The target is general odorant-binding protein 19d from Sciaridae.

Target sequence: MNILLKLVFLVYVFQASAKPLTPEESQAMFVDILTNCKAAEGASEDDALGIITHSVPKTKTESCLHACVMEKTGVVANGKFSMEGALQLAGMSGDPQKPKNVAVIGADCVSLDVVDRCELGQKIMACLHKGAATIGIYPATDMM

Starting minibinder sequence: NKIVEILEEIASILLQLIKINQEILGIVQLMEHENTDGKRKKELQKTIKKLARTILRLMDAYIEVMKMAKEAA

Predicted complex (target, then binder):
Amino acid sequence: MNILLKLVFLVYVFQASAKPLTPEESQAMFVDILTNCKAAEGASEDDALGIITHSVPKTKTESCLHACVMEKTGVVANGKFSMEGALQLAGMSGDPQKPKNVAVIGADCVSLDVVDRCELGQKIMACLHKGAATIGIYPATDMM
Amino acid sequence: NKIVEILEEIASILLQLIKINQEILGIVQLMEHENTDGKRKKELQKTIKKLARTILRLMDAYIEVMKMAKEAA
């Protein structure tokens, strides 16, 4: 196997073992995603408040904004809540407790069967809030 | 470079504001779980909303400075 094939293989293995992001890298990624999603969904500043506060969306536009962010971060994949995507997102901080918390609070959310993408975003947030409240996990410190 | 310094300062402020907002959210959720007095909870919820709006506006400012840096290059 020549050097180019060995390098391609090493890059592939490295990508499959994704490293934690620094807080600055996480922030930059989130700013980019939110800015793009606000534009794509026609969301106002007021519509986006719930993304920052982790609130359950109440309007159609808020729900579509949550859906966009979930799709871009991998929390939604193939039109469904993705536990794998949510665990990867939680693992980016490097805090091993955050993926463990996500596994617990998201367990009942894997069965959500919602066709409308915006409604799915709303139902996922509601489901995660219910899971967090039921077991006393505080999302601001335990989910991100 | 002056533009890079401004970007670094905005990013640092954003990080601090997001962290503070997450801490206040945790307090409000604890208050809801323990059935704490609704008056103090409502005051904290107002603070969270104001902070979230500030964070969103600072994100917009960061993007505008990024555009300036890209155009200057």

All structures and outcomes here are computed, so every statement about binding is a prediction from a modelled interface rather than a measurement.

The first trial puts tyrosine in place of both Leu14 and Arg53 of the binder, and the model says this greatly weakens the interface. In the starting design, which serves as the reference, Leu14 rests against target Gln27, while Arg53 lies along target Glu45 and Leu49 and forms salt bridges with Glu45 and Asp46. The variant cannot be placed reliably. Losing a positive charge beside an acidic patch is a plausible cause, though either tyrosine could be responsible.

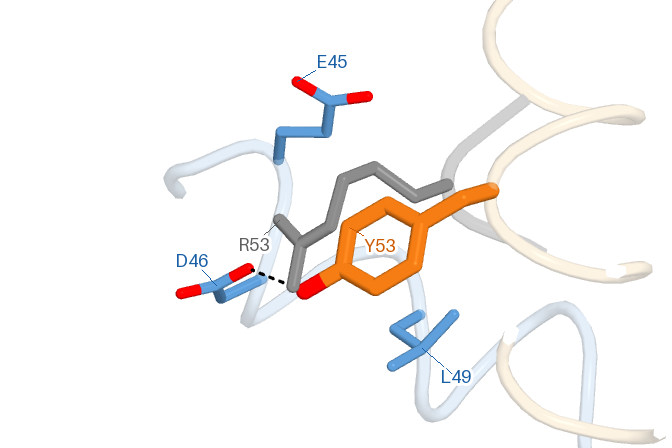
Tyrosine in place of Arg53 near target Glu45, Asp46 and Leu49, with the old side chain gray, the new one orange and the target's residues blue. Each close-up shows one of several predicted models, with close polar atoms joined by dashes; some don't hold up in repeat predictions, and the text doesn't count them.

With phenylalanine in place of binder Ala52, predicted binding worsens sharply. The alanine, on the second helix, touches target Ile52, and the variant has no dependable pose. A rigid aromatic ring is probably too bulky for this spot.

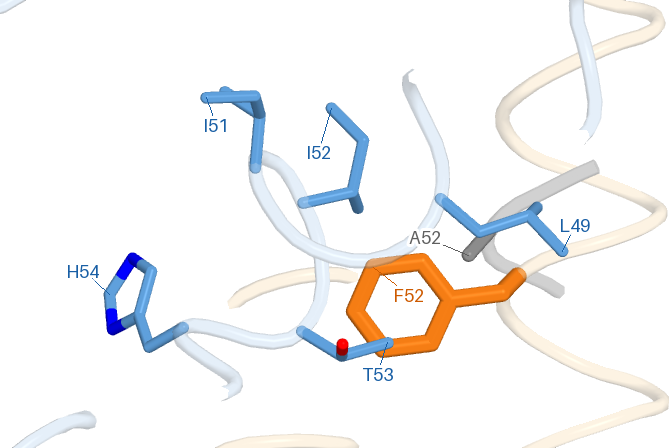
Phenylalanine in place of Ala52, laid onto the earlier pose beside target Leu49, Ile52 and Thr53.

Isoleucine in place of binder Leu30 is about neutral for predicted affinity. The leucine, on the first helix, leans on target Tyr138, whereas the isoleucine makes no persistent contact. This contact with a target loop appears dispensable.

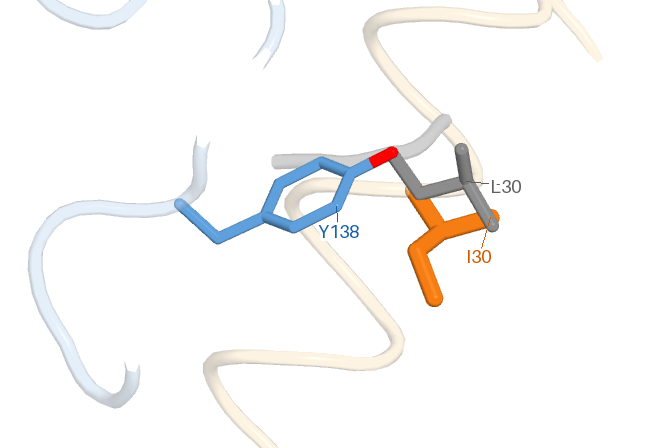
Isoleucine in place of Leu30, with target Tyr138.

The next trial combines methionine in place of Lys19 with glutamate in place of Gln22, and the model leaves the interface about as strong as before. Neither side chain at binder position 19 engages the target steadily. Gln22 only grazes target Ala140 and Met144, while Glu22 hydrogen-bonds to target His54. Elsewhere, binder Met59 and Ile63 lose their contacts with target Phe30 and Val31, respectively, and binder Asp60 approaches the similarly charged target Glu45. Gains and losses may cancel.

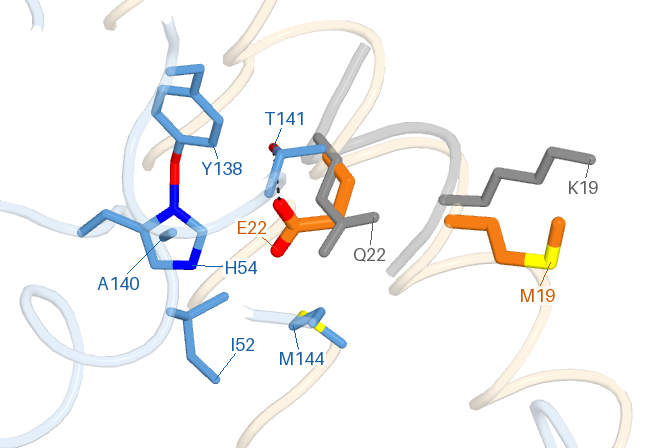
Glutamate in place of Gln22 and methionine in place of Lys19, with target residues including His54, Ala140 and Met144.

With leucine in place of binder Ala52, predicted binding improves greatly. Alanine reaches only target Ile52, but leucine also meets Leu49 and Thr53, suggesting that it fills space without the rigid bulk of phenylalanine. The pose shifts too. Binder Ser12 gains a hydrogen bond to target Glu24, binder Leu15 moves from target Pro23 to lie against Gln27 and Ala28, and the backbone hydrogen bonds linking binder Ala11 and Leu15 with Gln27 disappear. The benefit may owe as much to this repositioning as to local packing. This variant becomes the reference.

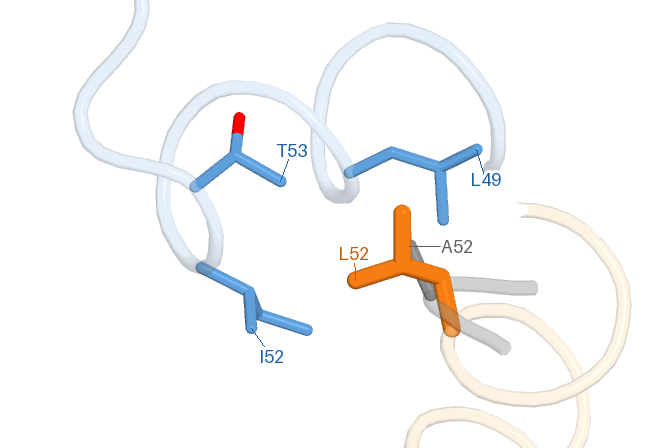
Leucine in place of Ala52, with target Leu49, Ile52 and Thr53.

Lysine in place of binder Leu56 severely reduces predicted affinity. The leucine nestles among target Glu45, Ala48, Leu49 and Ile52, and with lysine the model finds no convincing arrangement. Despite the nearby glutamate, the site is largely nonpolar, and burying a charge there is probably costly.

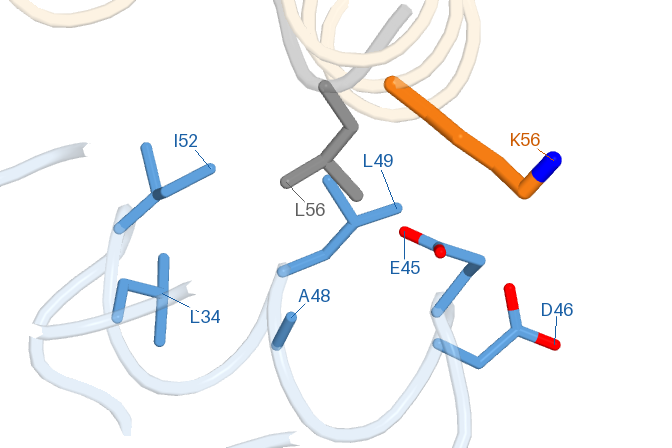
Lysine in place of Leu56, with target residues including Glu45, Ala48, Leu49 and Ile52.

The model says isoleucine in place of binder Lys49 greatly weakens the interface. The lysine lies against target Leu49, and the variant has no trustworthy pose. That contact does not explain the result, since isoleucine should suit a leucine neighbour, although lysine's reach, flexibility or charge may matter.

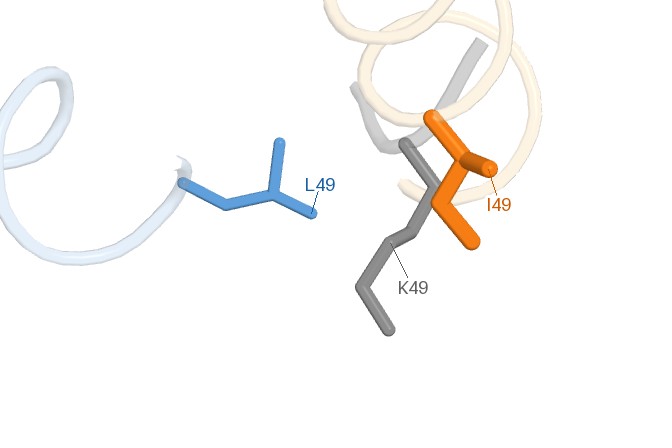
Isoleucine in place of Lys49, laid onto the earlier pose beside target Leu49.

With aspartate in place of binder Glu32, predicted binding holds. The glutamate just brushes target Tyr138, and the shorter aspartate has no lasting contact. The charge is preserved, and there seems to be little interaction to lose.

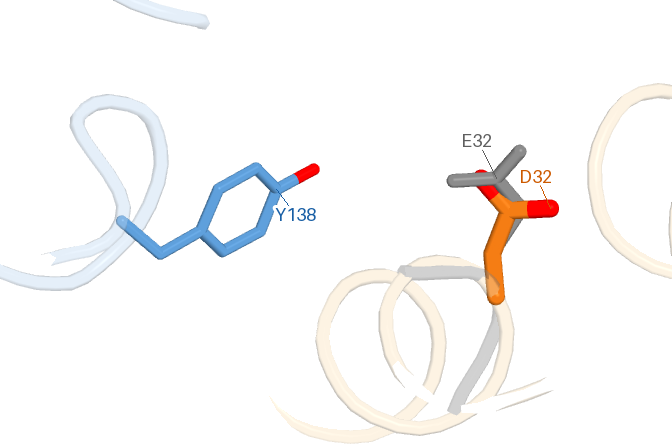
Aspartate in place of Glu32, with target Tyr138.

Methionine in place of binder Lys19, this time alone, enhances predicted affinity. Lysine scarcely reaches target Gln27, whereas methionine settles against Pro23, Glu24 and Gln27, although binder Met59 loses touch with target Leu34. A flexible, uncharged side chain seems well suited to covering the proline and the carbon stems of its polar neighbours. Its earlier, neutral showing came alongside Glu22 and before the pose shifted, and either difference could have hidden the benefit. Met19 joins Leu52 in the reference.

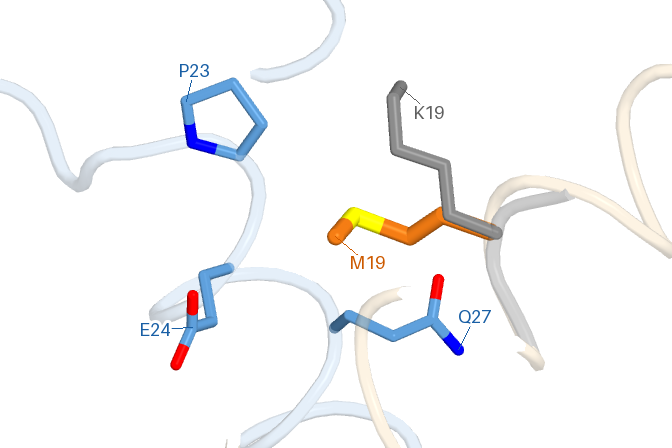
Methionine in place of Lys19, with target Pro23, Glu24 and Gln27.

The model says glutamate in place of binder Lys50 leaves the interface essentially intact. Neither residue makes sustained contact with the target, which probably explains why even a charge reversal is tolerated.

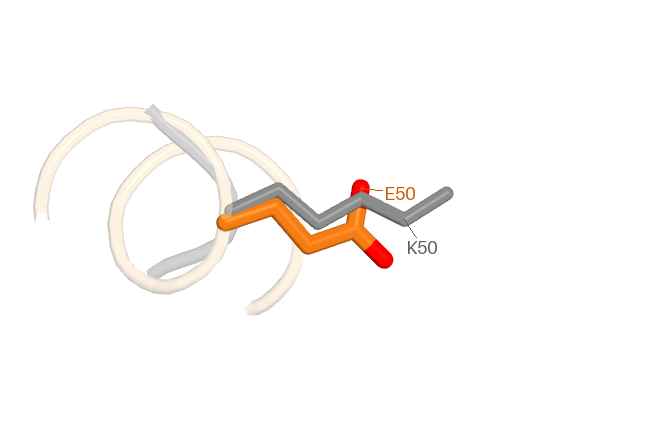
Glutamate in place of Lys50, with no target residue close enough to be drawn.

With glutamine in place of Leu15 and glutamate in place of Asp60, predicted binding worsens greatly. In the reference, binder Leu15 covers target Glu24, Gln27 and Ala28, and binder Asp60 lies near the negative charge of target Glu45. The variant's position on the target is uncertain. Glutamine may spoil a nonpolar contact, and the longer glutamate may increase repulsion, but the trial cannot separate these effects.

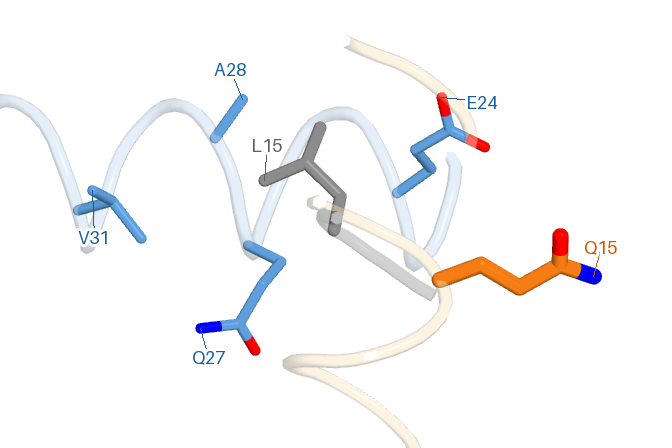
Glutamine in place of Leu15, laid onto the earlier pose beside target Glu24, Gln27, Ala28 and Val31.

Phenylalanine in place of binder Leu15 reduces predicted affinity. The ring meets the same target residues, Glu24, Gln27 and Ala28, but its neighbours on the first helix suffer: Ser12 loses its hydrogen bond to target Glu24, Ile18 leaves target Gln27, and Met19 leaves target Pro23. Salt bridges gained from binder Arg57 to target Glu45 and from binder Asp60 to target Lys38 do not compensate. The larger side chain may prop the first helix away from the surface.

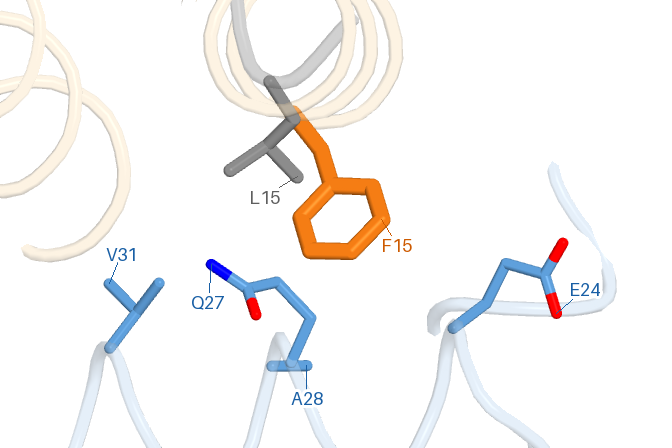
Phenylalanine in place of Leu15, with target Glu24, Gln27, Ala28 and Val31.

The model says arginine in place of Ser12, together with glutamate in place of Gln22, leaves the interface about unchanged in strength. Binder Ser12 hydrogen-bonds to target Glu24, while the arginine simply rests against it. Binder Gln22 hydrogen-bonds to target Gln27, which Glu22 hardly reaches. A new hydrogen bond from binder Gln16 to target Glu24 may offset these losses, suggesting some interchangeability among the polar contacts here.

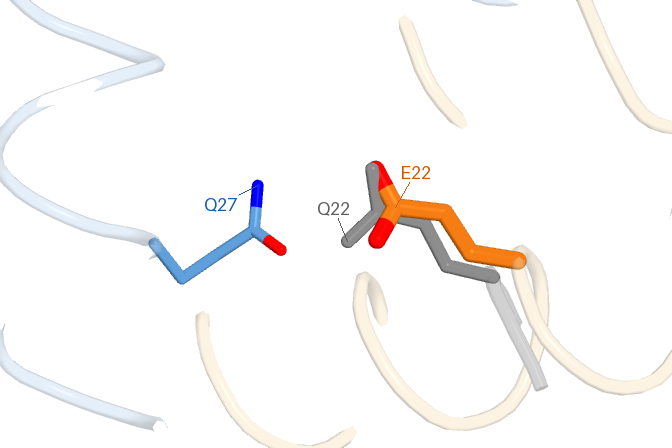
Glutamate in place of Gln22, with target Gln27.

With isoleucine in place of binder Leu51, predicted binding holds. Neither side chain is in regular contact with the target, and the two are alike in size and chemistry. Binder Met59 regains its contact with target Leu34, without an evident benefit.

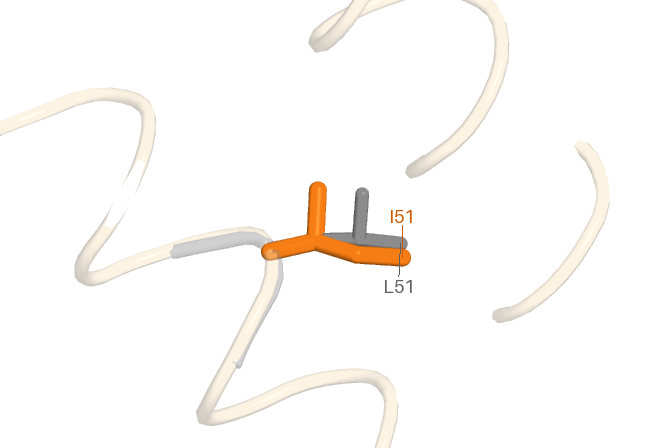
Isoleucine in place of Leu51, with no target residue near enough to be drawn.

Leucine in place of binder Ile63 lowers predicted affinity. Both residues lie against target Val31 and Thr35, while farther away binder Leu30 loses contact with target Thr141. Isoleucine's branching near the backbone may fit this surface better, but the contacts offer no clear explanation.

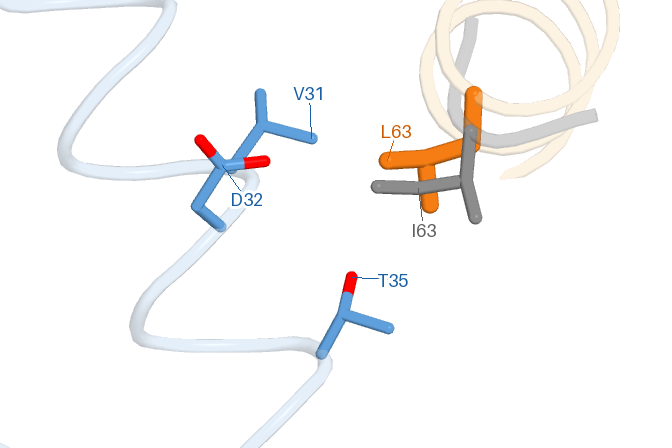
Leucine in place of Ile63, with target Val31, Asp32 and Thr35.

The model says phenylalanine in place of Gln29, with leucine in place of Asp60, greatly weakens the interface. Binder Gln29 skims target Thr53, Tyr138, Ala140 and Thr141, and binder Asp60 sits near target Glu45. No reliable pose emerges for the variant. Removing an apparent charge repulsion is therefore not enough in this pairing. The ring may crowd the target, or the leucine may be ill suited to its charged surroundings.

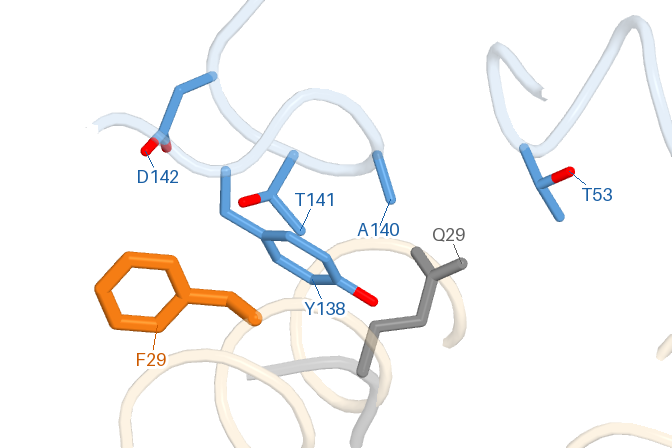
Phenylalanine in place of Gln29, laid onto the earlier pose near target Thr53, Tyr138, Ala140 and Thr141.

With glutamate in place of Ile48 and alanine in place of Leu52, predicted binding improves. In the reference, binder Ile48 has no stable contact, whereas Glu48 lies against target Thr53. Restoring binder Ala52 gives up target Leu49 and Thr53 but keeps Ile52. On the first helix, Gln16 gains a hydrogen bond to target Glu24, Leu25 meets target Ile52, and Gln29 hydrogen-bonds to the backbone of target Thr53, while Leu30 leaves target Thr141. The pair may let that helix settle more closely, though neither replacement can take the credit alone. Both are carried forward with Met19, so the once helpful Leu52 proves unnecessary in this setting.

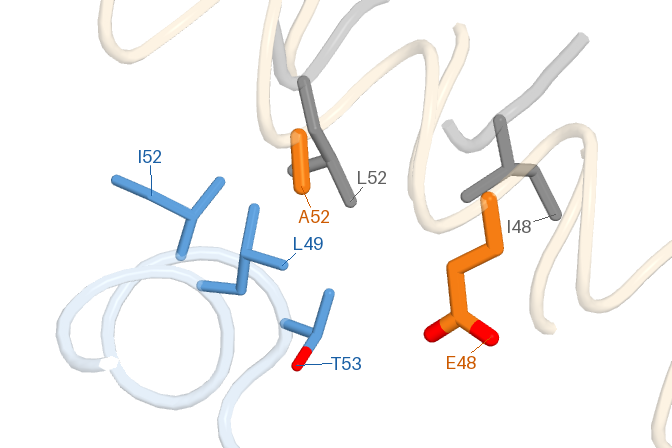
Alanine in place of Leu52 and glutamate in place of Ile48, with target Leu49, Ile52 and Thr53.

Aspartate in place of Glu48, combined with serine in place of Arg53, sharply reduces predicted affinity. Binder Asp48 still touches target Thr53, but binder Ser53 only grazes target Leu49 and loses the arginine's salt bridges to Glu45 and Asp46. The pose shifts, and the first helix regains several starting contacts while Ser12 and Gln16 lose their hydrogen bonds to target Glu24. As in the first trial, removal of Arg53 is a likely cause, but again it is not isolated.

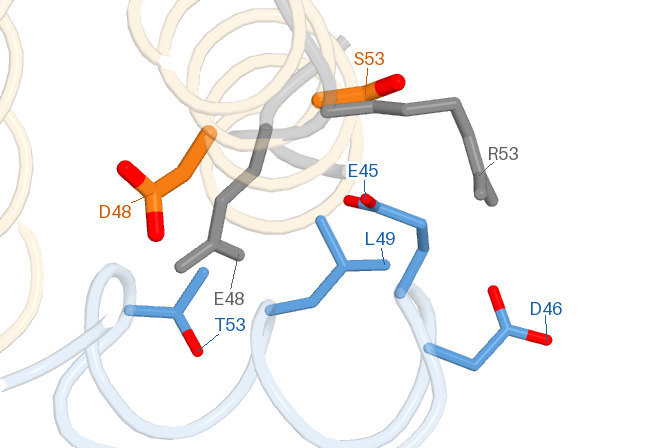
Serine in place of Arg53 and aspartate in place of Glu48, with target Glu45, Asp46, Leu49 and Thr53.

The model says arginine in place of Leu15, with leucine in place of Met59, weakens the interface. Binder Arg15 forms a salt bridge with target Glu24 and still touches Gln27, but gives up Ala28. Binder Leu59 keeps target Phe30 and Val31 while exchanging Ile52 for Gln27. Binder Ser12 and Gln16 lose their hydrogen bonds to Glu24, and binder Ile18 leaves Gln27. Gains elsewhere, including a hydrogen bond from binder Gln29 to the backbone of target Thr141, fall short. Arginine may displace the other partners of Glu24, although Leu59 could also contribute.

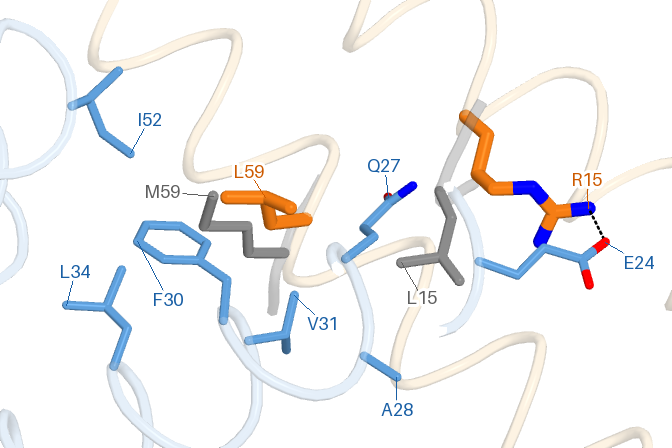
Leucine in place of Met59 and arginine in place of Leu15, with target residues including Glu24, Gln27, Phe30, Val31 and Ile52.

The best design overall carries methionine in place of Lys19 and glutamate in place of Ile48, with position 52 back at alanine. Its interface is modelled with confidence, and it is predicted to bind far better than the starting design.

Final sequence: NKIVEILEEIASILLQLIMINQEILGIVQLMEHENTDGKRKKELQKTEKKLARTILRLMDAYIEVMKMAKEAA

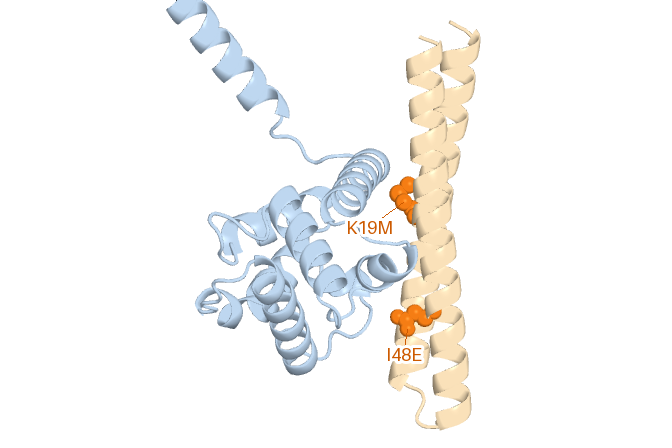
The final complex, with the target pale blue, the binder pale orange and the side chains that differ from the start as orange spheres.

Against this target, the predictions favor a nonpolar core supplied by the binder's second helix. Leu56 sits among target Ala48, Leu49 and Ile52, supported by Ala52 and Ile55, while binder Met59, Tyr62 and Ile63 cover the surface around target Phe30, Val31 and Thr35. Position 52 accepts alanine or leucine depending on context, with alanine preferred in the pairing with Glu48. Beside this core, the predictions favor keeping Lys49 and a positive charge facing target Glu45 and Asp46, provided by Arg53 with Arg57 also reaching Glu45. Binder Asp60 pairs with target Lys38 despite lying near Glu45.

On the first helix, the predictions favor leucine at 15 and methionine at 19 against the target stretch from Pro23 to Ala28, with polar side chains at 12 and 16 for target Glu24 and at 29 for the backbone of target Thr53. They disfavor phenylalanine at 15 or 52, lysine at 56, isoleucine at 49 and leucine at 63. Paired replacements also caution against losing Arg53, making position 15 polar or altering Asp60. Binder positions 30, 32, 50 and 51 tolerate the replacements tried but offer no predicted gain.